The target was dihydrodipicolinate reductase from Nitratireductor sp., possibly a single domain of it.

Target sequence: MWIIRVLTFWLLGTSSLMAAALSEPEMRTVLSGNSIISPDFGCVYYDPSGKSVSVIRSGEKFDGRWIIKDGLYYSNGQCGLTGCTLDGEWPSFTFNRTDGGYTQPVIVIKGNYCEKDGIVS

Starting antibody Fv, numbered sequentially along each chain: VH: EVKLEESGGGLVQPGGSMKLSCVASRFGFKYNNLNWVRQSPEKGLEWVAQINSKAKGNATHYAESVKGRFTISRDDSKSSVYLQMNNLRAEDTGIYYCTGLPLENWGQGTLVTVSA VL: DIVMTQAAPSVPVTPGESVSISCRSSKSLVNKHGITLLYWFLQRPGQSPQLLIYRVSERYSGVPDRFSGSGSGTAFTLRISRVEAEDVGVYYCMQLLGAVLTFGAGTKLELK

Predicted starting complex, target first:
Amino acid sequence: MWIIRVLTFWLLGTSSLMAAALSEPEMRTVLSGNSIISPDFGCVYYDPSGKSVSVIRSGEKFDGRWIIKDGLYYSNGQCGLTGCTLDGEWPSFTFNRTDGGYTQPVIVIKGNYCEKDGIVS
Amino acid sequence: EVKLEESGGGLVQPGGSMKLSCVASRFGFKYNNLNWVRQSPEKGLEWVAQINSKAKGNATHYAESVKGRFTISRDDSKSSVYLQMNNLRAEDTGIYYCTGLPLENWGQGTLVTVSA
Amino acid sequence: DIVMTQAAPSVPVTPGESVSISCRSSKSLVNKHGITLLYWFLQRPGQSPQLLIYRVSERYSGVPDRFSGSGSGTAFTLRISRVEAEDVGVYYCMQLLGAVLTFGAGTKLELK
Repeated sequence: MWIIRVLTFWLLGTSSLMAAALSEPEMRTVLSGNSIISPDFGCVYYDPSGKSVSVIRSGEKFDGRWIIKDGLYYSNGQCGLTGCTLDGEWPSFTFNRTDGGYTQPVIVIKGNYCEKDGIVS
Repeated sequence: EVKLEESGGGLVQPGGSMKLSCVASRFGFKYNNLNWVRQSPEKGLEWVAQINSKAKGNATHYAESVKGRFTISRDDSKSSVYLQMNNLRAEDTGIYYCTGLPLENWGQGTLVTVSA
Repeated sequence: DIVMTQAAPSVPVTPGESVSISCRSSKSLVNKHGITLLYWFLQRPGQSPQLLIYRVSERYSGVPDRFSGSGSGTAFTLRISRVEAEDVGVYYCMQLLGAVLTFGAGTKLELK
């Protein structure tokens, strides 16, 4: 099933049919209480309270905030001034800033993958 | 914080060539589109070129005034963006800035003077 | 290309006065997400440009509240209340609809 969708994406090469933007409820389901990782940036945990914890590859931690407002994701960083969409399908997504200037692939992992004793305290 | 540092400017004759460099400190460079913007007393700020992120295929865009003469490129492993300028004209004289979107961070710029 | 027009090349001002700087675009700057991609920059003498206002009316971090932006569609205004000497410089509007940028020609704010 997953392989079939990958092949379909390849066959449709010039189409954006596979790059679907999540609705606000879908985005909450994907992010709230879960973590993202990226090869070049460590990990971010999204606490359901709207707090976040980022852990970079060195192990250093940074506290932040996240919200979903009017169908767009906002956070400390690249999606701070202008909101981002979240596009794709579990577990592989892409943040796209709505000014067209920022695109970041991420993988979502259930739960607090980044830090067990984190921002929730 | 993001810090941008342009270099490579100087004096050049009309018809000459020059390559500008810009290095960015910290994070996120490879996921952003990058731009060159120049400034002259007569025209003020003028966008010159853009290169998209790798995720967007490193696509390039140029102002009509520089198309065919200038080439923008990037090296994400060095957090750098470049502007190769060929067949330079007096009207290319100005201070050249590199910047990302949404244009909240600017370097000091590098001065290019095209004069006989 | 979207043309950005700042009709006034300069505006003389006395400290303590309020001024407005106008900007017009050749087409609507509203993107498919309903976001108006209009930005204001200040360049003080001898300095790099700095972002003042993003998305028409949002002040960038550290910008005093005497700066305000307004407008919609194709007509935009930057207002500076109680101008201070440090506000002198050139003000640019810019559009970011799509990936292609264009700037207005600039409006120079000068002390009388």

All structures and binding effects here were computed, and experiments might show something different.

## Round 1: VH Phe27

Changing VH Phe27 to Asp moved predicted binding downward. The phenylalanine had only grazed target Gln78, and the aspartate made no lasting contact. Nearby, VH Lys30 lost its salt bridge to target Asp40, so the new charge may have acted indirectly, by unsettling CDR-H1.

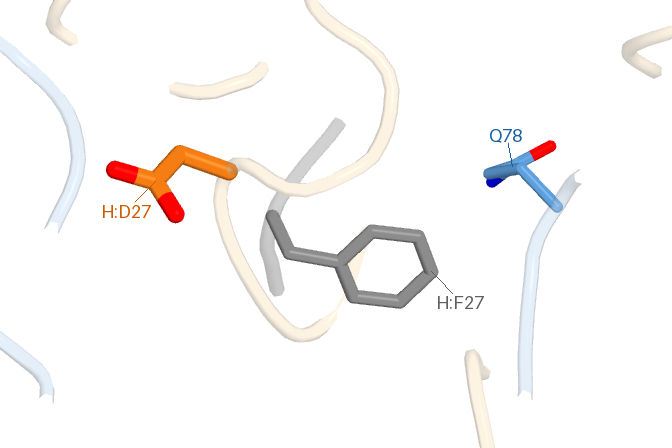
VH Phe27 to Asp near target Gln78, with the old side chain gray, the new one orange and the target blue. Only one of the repeated predictions is pictured each time, with dashes for its possible hydrogen bonds; the discussion ignores those that don't recur across predictions.

## Round 2: VH Tyr31

VH Tyr31 to His appeared unfavorable to binding in the model. The tyrosine had hydrogen-bonded to target Ser38 and Asp40, lain against Asp40 and the stretch from Tyr102 to Pro105, and paired its backbone with Thr103. Histidine kept much of this and added hydrogen bonds to Gln104 and the Thr103 backbone, but let go of Ser38 and Pro105. The new polar contacts may not have repaid the cost of stripping water from the imidazole.

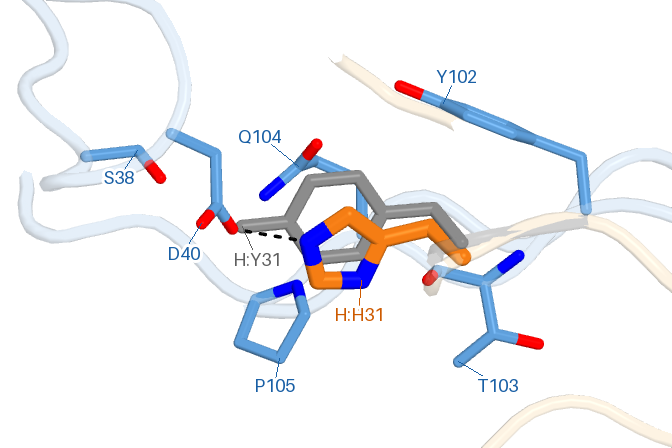
VH Tyr31 to His with target Ser38, Asp40 and Tyr102 to Pro105.

## Round 3: VH Ala55, Pro102 and Glu104

The variant with VH Ala55 to Gln, Pro102 to Gln and Glu104 to Leu behaved as a weaker predicted binder. Little changed locally: VH 55 still met target Thr103, VH 102 remained marginal, and VH 104 still rested on target Leu81. However, VH Leu101 lost its backbone hydrogen bond to target Arg97. Removing the neighboring proline could have loosened CDR-H3, though the substitutions were not separated.

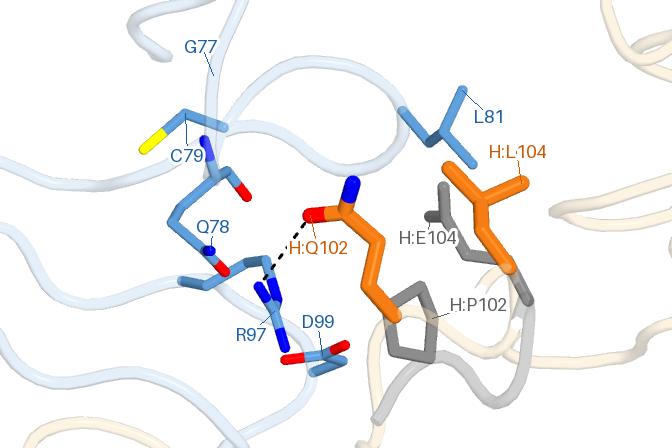
VH Pro102 to Gln and Glu104 to Leu near target Gln78, Leu81, Arg97 and Asp99.

## Round 4: VH Tyr31, VL Tyr60 and Gly98

For VH Tyr31 to His with VL Tyr60 to Phe and Gly98 to Gln, the prediction was reduced binding. Histidine again gave up target Ser38 and Pro105, and this time VH Asn32 also lost its hydrogen bond to target Gln78. VL Phe60 covered target Leu81 as tyrosine had, while VL 98 stayed out of contact. The VL substitutions did not rescue the histidine.

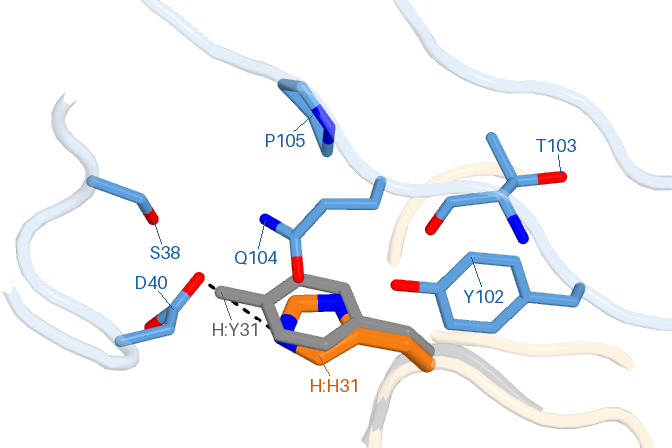
VH Tyr31 to His beside target Ser38, Asp40 and Tyr102 to Pro105.

## Round 5: VH Tyr31 and Glu104, VL Ile35

Combining VH Tyr31 to Asn, VH Glu104 to Asn and VL Ile35 to Val sent predicted binding sharply down. VH Asn31 held target Asp40, Tyr102 and Thr103 but lost Ser38, Gln104 and Pro105. The shorter VL Val35 only brushed target Thr98, where isoleucine had packed. VH 104 stayed on target Leu81, and VH Asn32 gained a hydrogen bond to target Arg97. Thinner packing may have contributed, but no single substitution could be blamed.

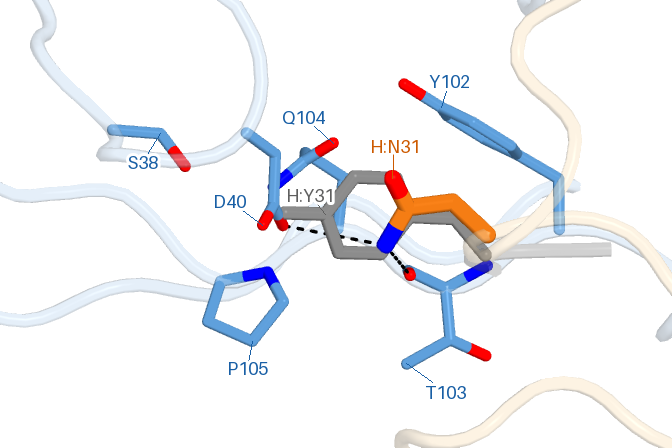
VH Tyr31 to Asn with target Ser38, Asp40 and Tyr102 to Pro105.

## Round 6: VL Leu37

In the best design so far, VL Leu37 to Phe seemed strongly unfavorable to predicted binding. Leucine had sat against target Asp99, and the ring extended to Thr82 and Thr98 as well. VL Ile35 now reached target Leu72, and VL Arg55 bonded to target Tyr74. These gains did not explain the decline; perhaps the rigid ring crowded the target's loops.

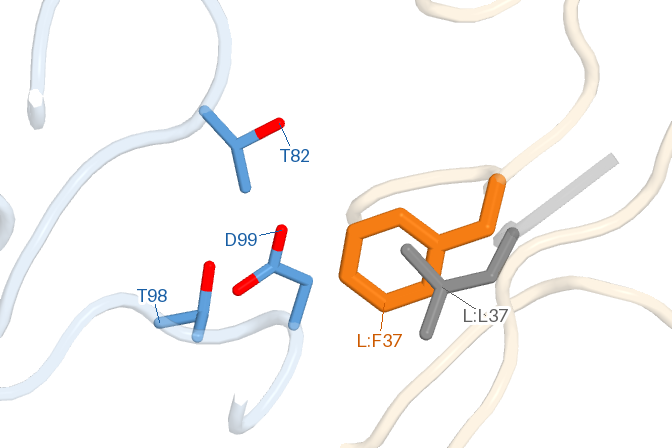
VL Leu37 to Phe among target Thr82, Thr98 and Asp99.

## Round 7: VH Lys30, Tyr31 and Ser53

With VH Lys30 to His, Tyr31 to Leu and Ser53 to Ile, the antibody was modelled as a far poorer binder. It could not be placed on the target reliably, so there were no new contacts to interpret. The substitutions removed both side chains that had bonded to target Asp40 and put a branched group beside target Thr103, any of which might have mattered.

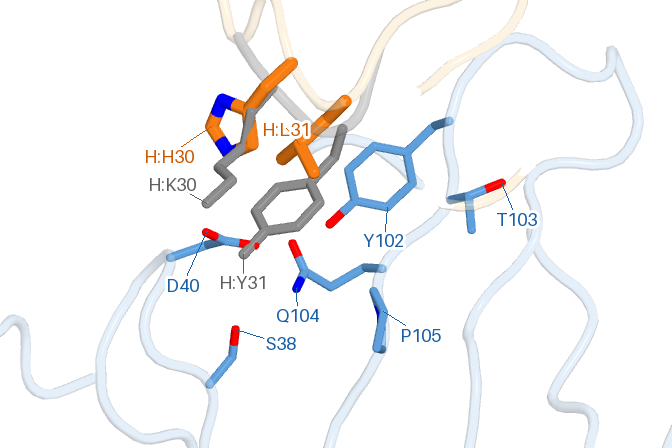
VH Tyr31 to Leu and Lys30 to His near target Ser38, Asp40 and Tyr102 to Pro105.

## Round 8: VL Ile35

VL Ile35 to Tyr was predicted to reduce binding. The tyrosine kept target Thr98 and reached Leu72, while VH Asn32 and VL Tyr54 picked up contacts elsewhere. But VL Leu37 came off target Asp99, and VL Arg55 lost its hydrogen bond to the target Leu81 backbone. The ring probably found room at its neighbors' expense.

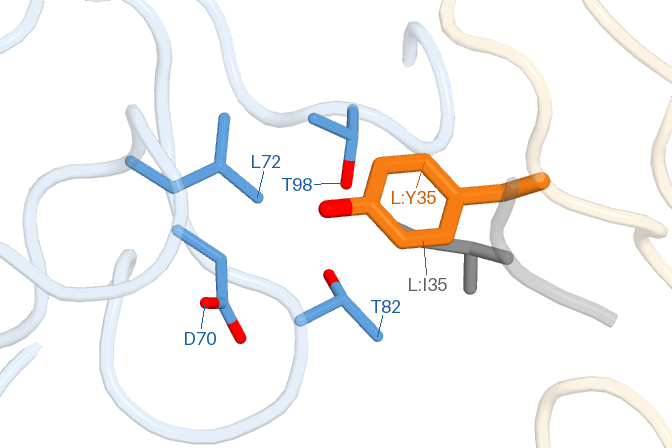
VL Ile35 to Tyr with target Asp70, Leu72, Thr82 and Thr98.

## Round 9: VH Leu101, VL Asn31 and Gly98

VH Leu101 to Tyr, together with VL Asn31 to Thr and Gly98 to His, drove computed binding steeply downward. VH Tyr101 packed against target Arg97 and Gly101 but lacked leucine's backbone hydrogen bond to Arg97. VL Thr31 lost asparagine's bond to the target Thr98 backbone, and VL His98 found no partner. VH Tyr31 also released target Ser38. New contacts to target Leu72, Tyr74 and Arg97 apparently did not compensate, though each substitution's share remained unclear.

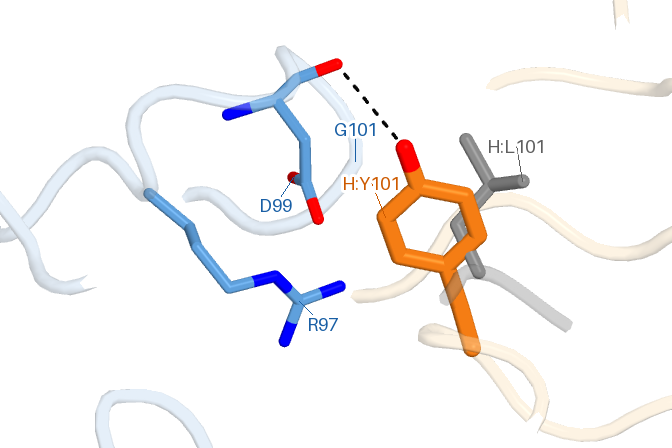
VH Leu101 to Tyr beside target Arg97, Asp99 and Gly101.

## Round 10: VH Asn32

VH Asn32 to Gln looked detrimental to modelled binding. The longer amide preserved the hydrogen bond to target Gln78 and added some packing against it, so the contacts offered no explanation. Ordering a more flexible side chain may have cost more than it returned.

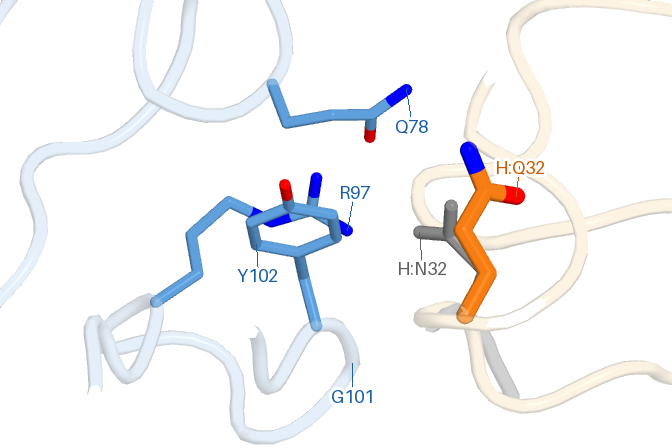
VH Asn32 to Gln with target Gln78, Arg97, Gly101 and Tyr102.

## Round 11: VH Ser53

The VH Ser53 to Arg variant emerged as a badly compromised binder in the prediction. Serine had scarcely reached target Thr103. Arginine lay along target Gly101 to Thr103 and hydrogen-bonded to Thr103 and the Gly100 backbone. In exchange, VH Asn33 lost its own bond to target Gly100, VH Leu101 left target Gly101, and VH Tyr31 released target Ser38. The long side chain seemed to have intruded on a turn that was already well held.

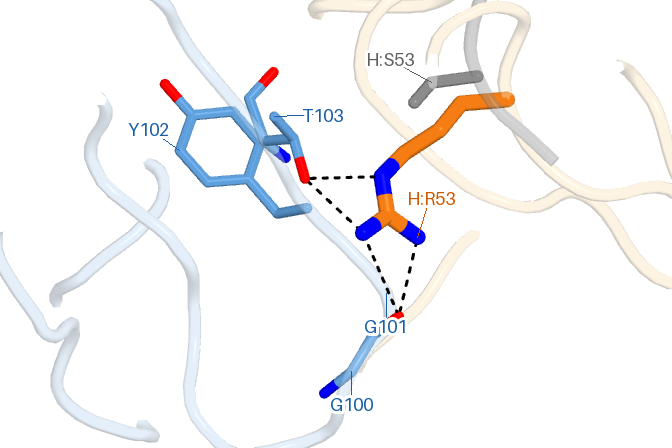
VH Ser53 to Arg against target Gly100 to Thr103.

## Round 12: VH Tyr31 and Asn58, VL His33

For VH Tyr31 to Ala, VH Asn58 to Tyr and VL His33 to Tyr, the prediction was enhanced binding, and this became the best design so far. VH Ala31 kept the backbone pairing with target Thr103 and still touched Tyr102 and Gln104, while VH Ala55 now met target Pro105. The hydrogen bonds to target Ser38 and Asp40 went, as did the VH Lys30 salt bridge, so these were dispensable in this combination.

VH 58 made no steady contact before or after. VL Tyr33 retained histidine's packing on target Thr98 and extended to Thr85. That wider coverage was a plausible benefit, but the credit belonged to the set.

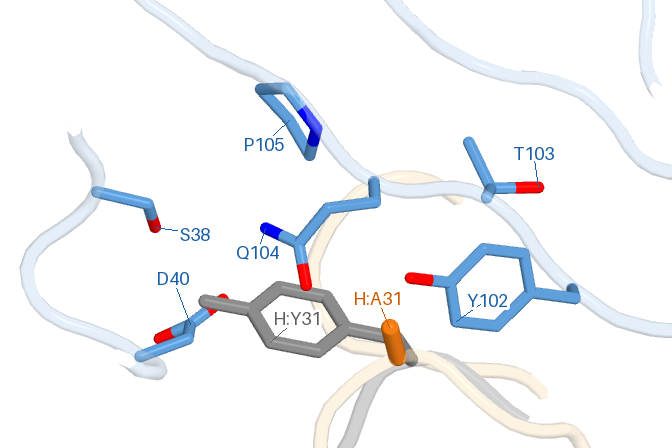
VH Tyr31 to Ala with target Ser38, Asp40 and Tyr102 to Pro105.

## Round 13: VL Tyr33

Changing VL Tyr33 to Ile turned predicted binding sharply downward, so the tyrosine stayed. Isoleucine still touched target Thr98 but fell short of Thr85, and a new bond from VH Asn32 to target Arg97 did not make up for it. This suggested that a long, flat ring spanning both threonines mattered more than hydrophobicity alone.

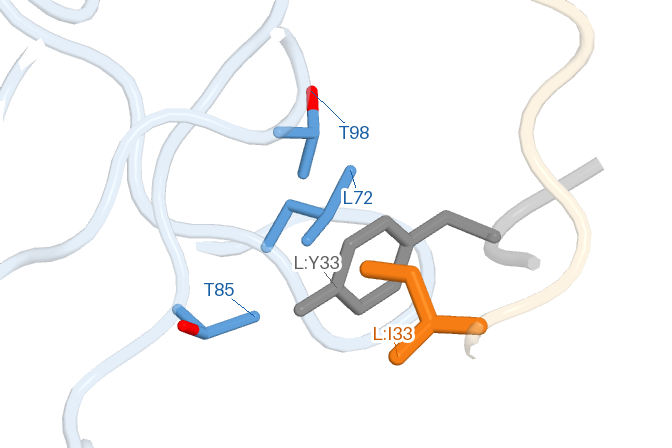
VL Tyr33 to Ile near target Leu72, Thr85 and Thr98.

## Round 14: VH Leu101

VH Leu101 to Thr appeared to favor binding in the model and was kept. Like leucine, threonine packed on target Gly101 and bonded through its backbone to Arg97. The new hydrogen bond came elsewhere, between VL Arg55 and target Thr82. A smaller, more polar residue may have let the chains settle against the target's loops, which would also fit the poor showing of the variant with tyrosine here.

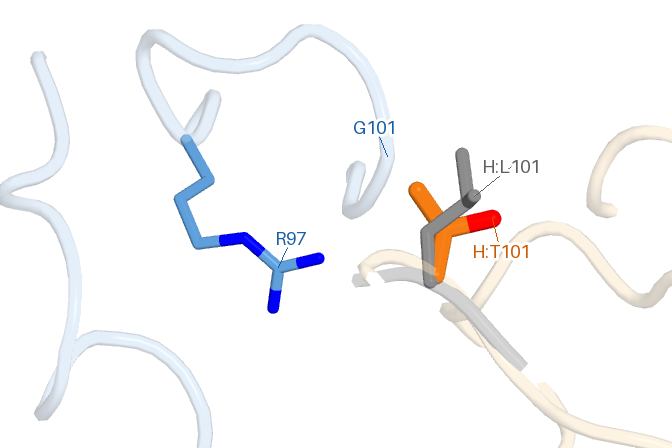
VH Leu101 to Thr with target Arg97 and Gly101.

## The resulting design

The best design overall carried VH Tyr31 to Ala, Asn58 to Tyr and Leu101 to Thr, plus VL His33 to Tyr. It was predicted to bind far better than the starting antibody, with a confidently modelled interface.

Final sequence: VH: EVKLEESGGGLVQPGGSMKLSCVASRFGFKANNLNWVRQSPEKGLEWVAQINSKAKGYATHYAESVKGRFTISRDDSKSSVYLQMNNLRAEDTGIYYCTGTPLENWGQGTLVTVSA VL: DIVMTQAAPSVPVTPGESVSISCRSSKSLVNKYGITLLYWFLQRPGQSPQLLIYRVSERYSGVPDRFSGSGSGTAFTLRISRVEAEDVGVYYCMQLLGAVLTFGAGTKLELK

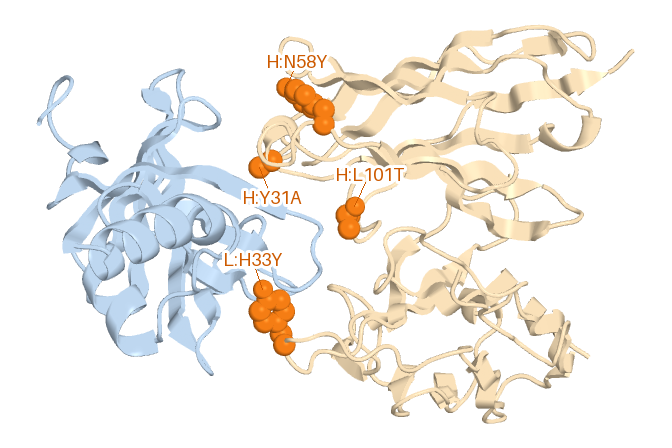
The final complex, with the target pale blue, the binder pale orange and the changed side chains as orange spheres.

## What this target wanted

The predictions favored a close grip on target Arg97 to Pro105, much of it through backbone hydrogen bonds. VH 31 paired with target Thr103, and alanine sufficed in the final combination. VH Asn33 held target Gly100 and Gly101, a compact threonine at VH 101 engaged target Arg97, and VL Asn31 bonded to target Thr98. At VH 32, asparagine was preferred to glutamine opposite target Gln78.

Around that core, the models favored tyrosine at VL 33 across target Thr85 and Thr98, with medium aliphatic side chains at VL 35 and 37 against target Thr98 and Asp99. Target Leu81 was enclosed by VH Glu104, VL Tyr54 and VL Tyr60, while VL Arg55 bonded to its backbone and to target Thr82.

The predictions disfavored aromatic rings at VL 35 and 37, arginine in place of the small VH Ser53, aspartate at VH 27 and histidine at VH 31. Extra contacts alone were a poor guide, especially when they displaced existing hydrogen bonds to the target's backbone.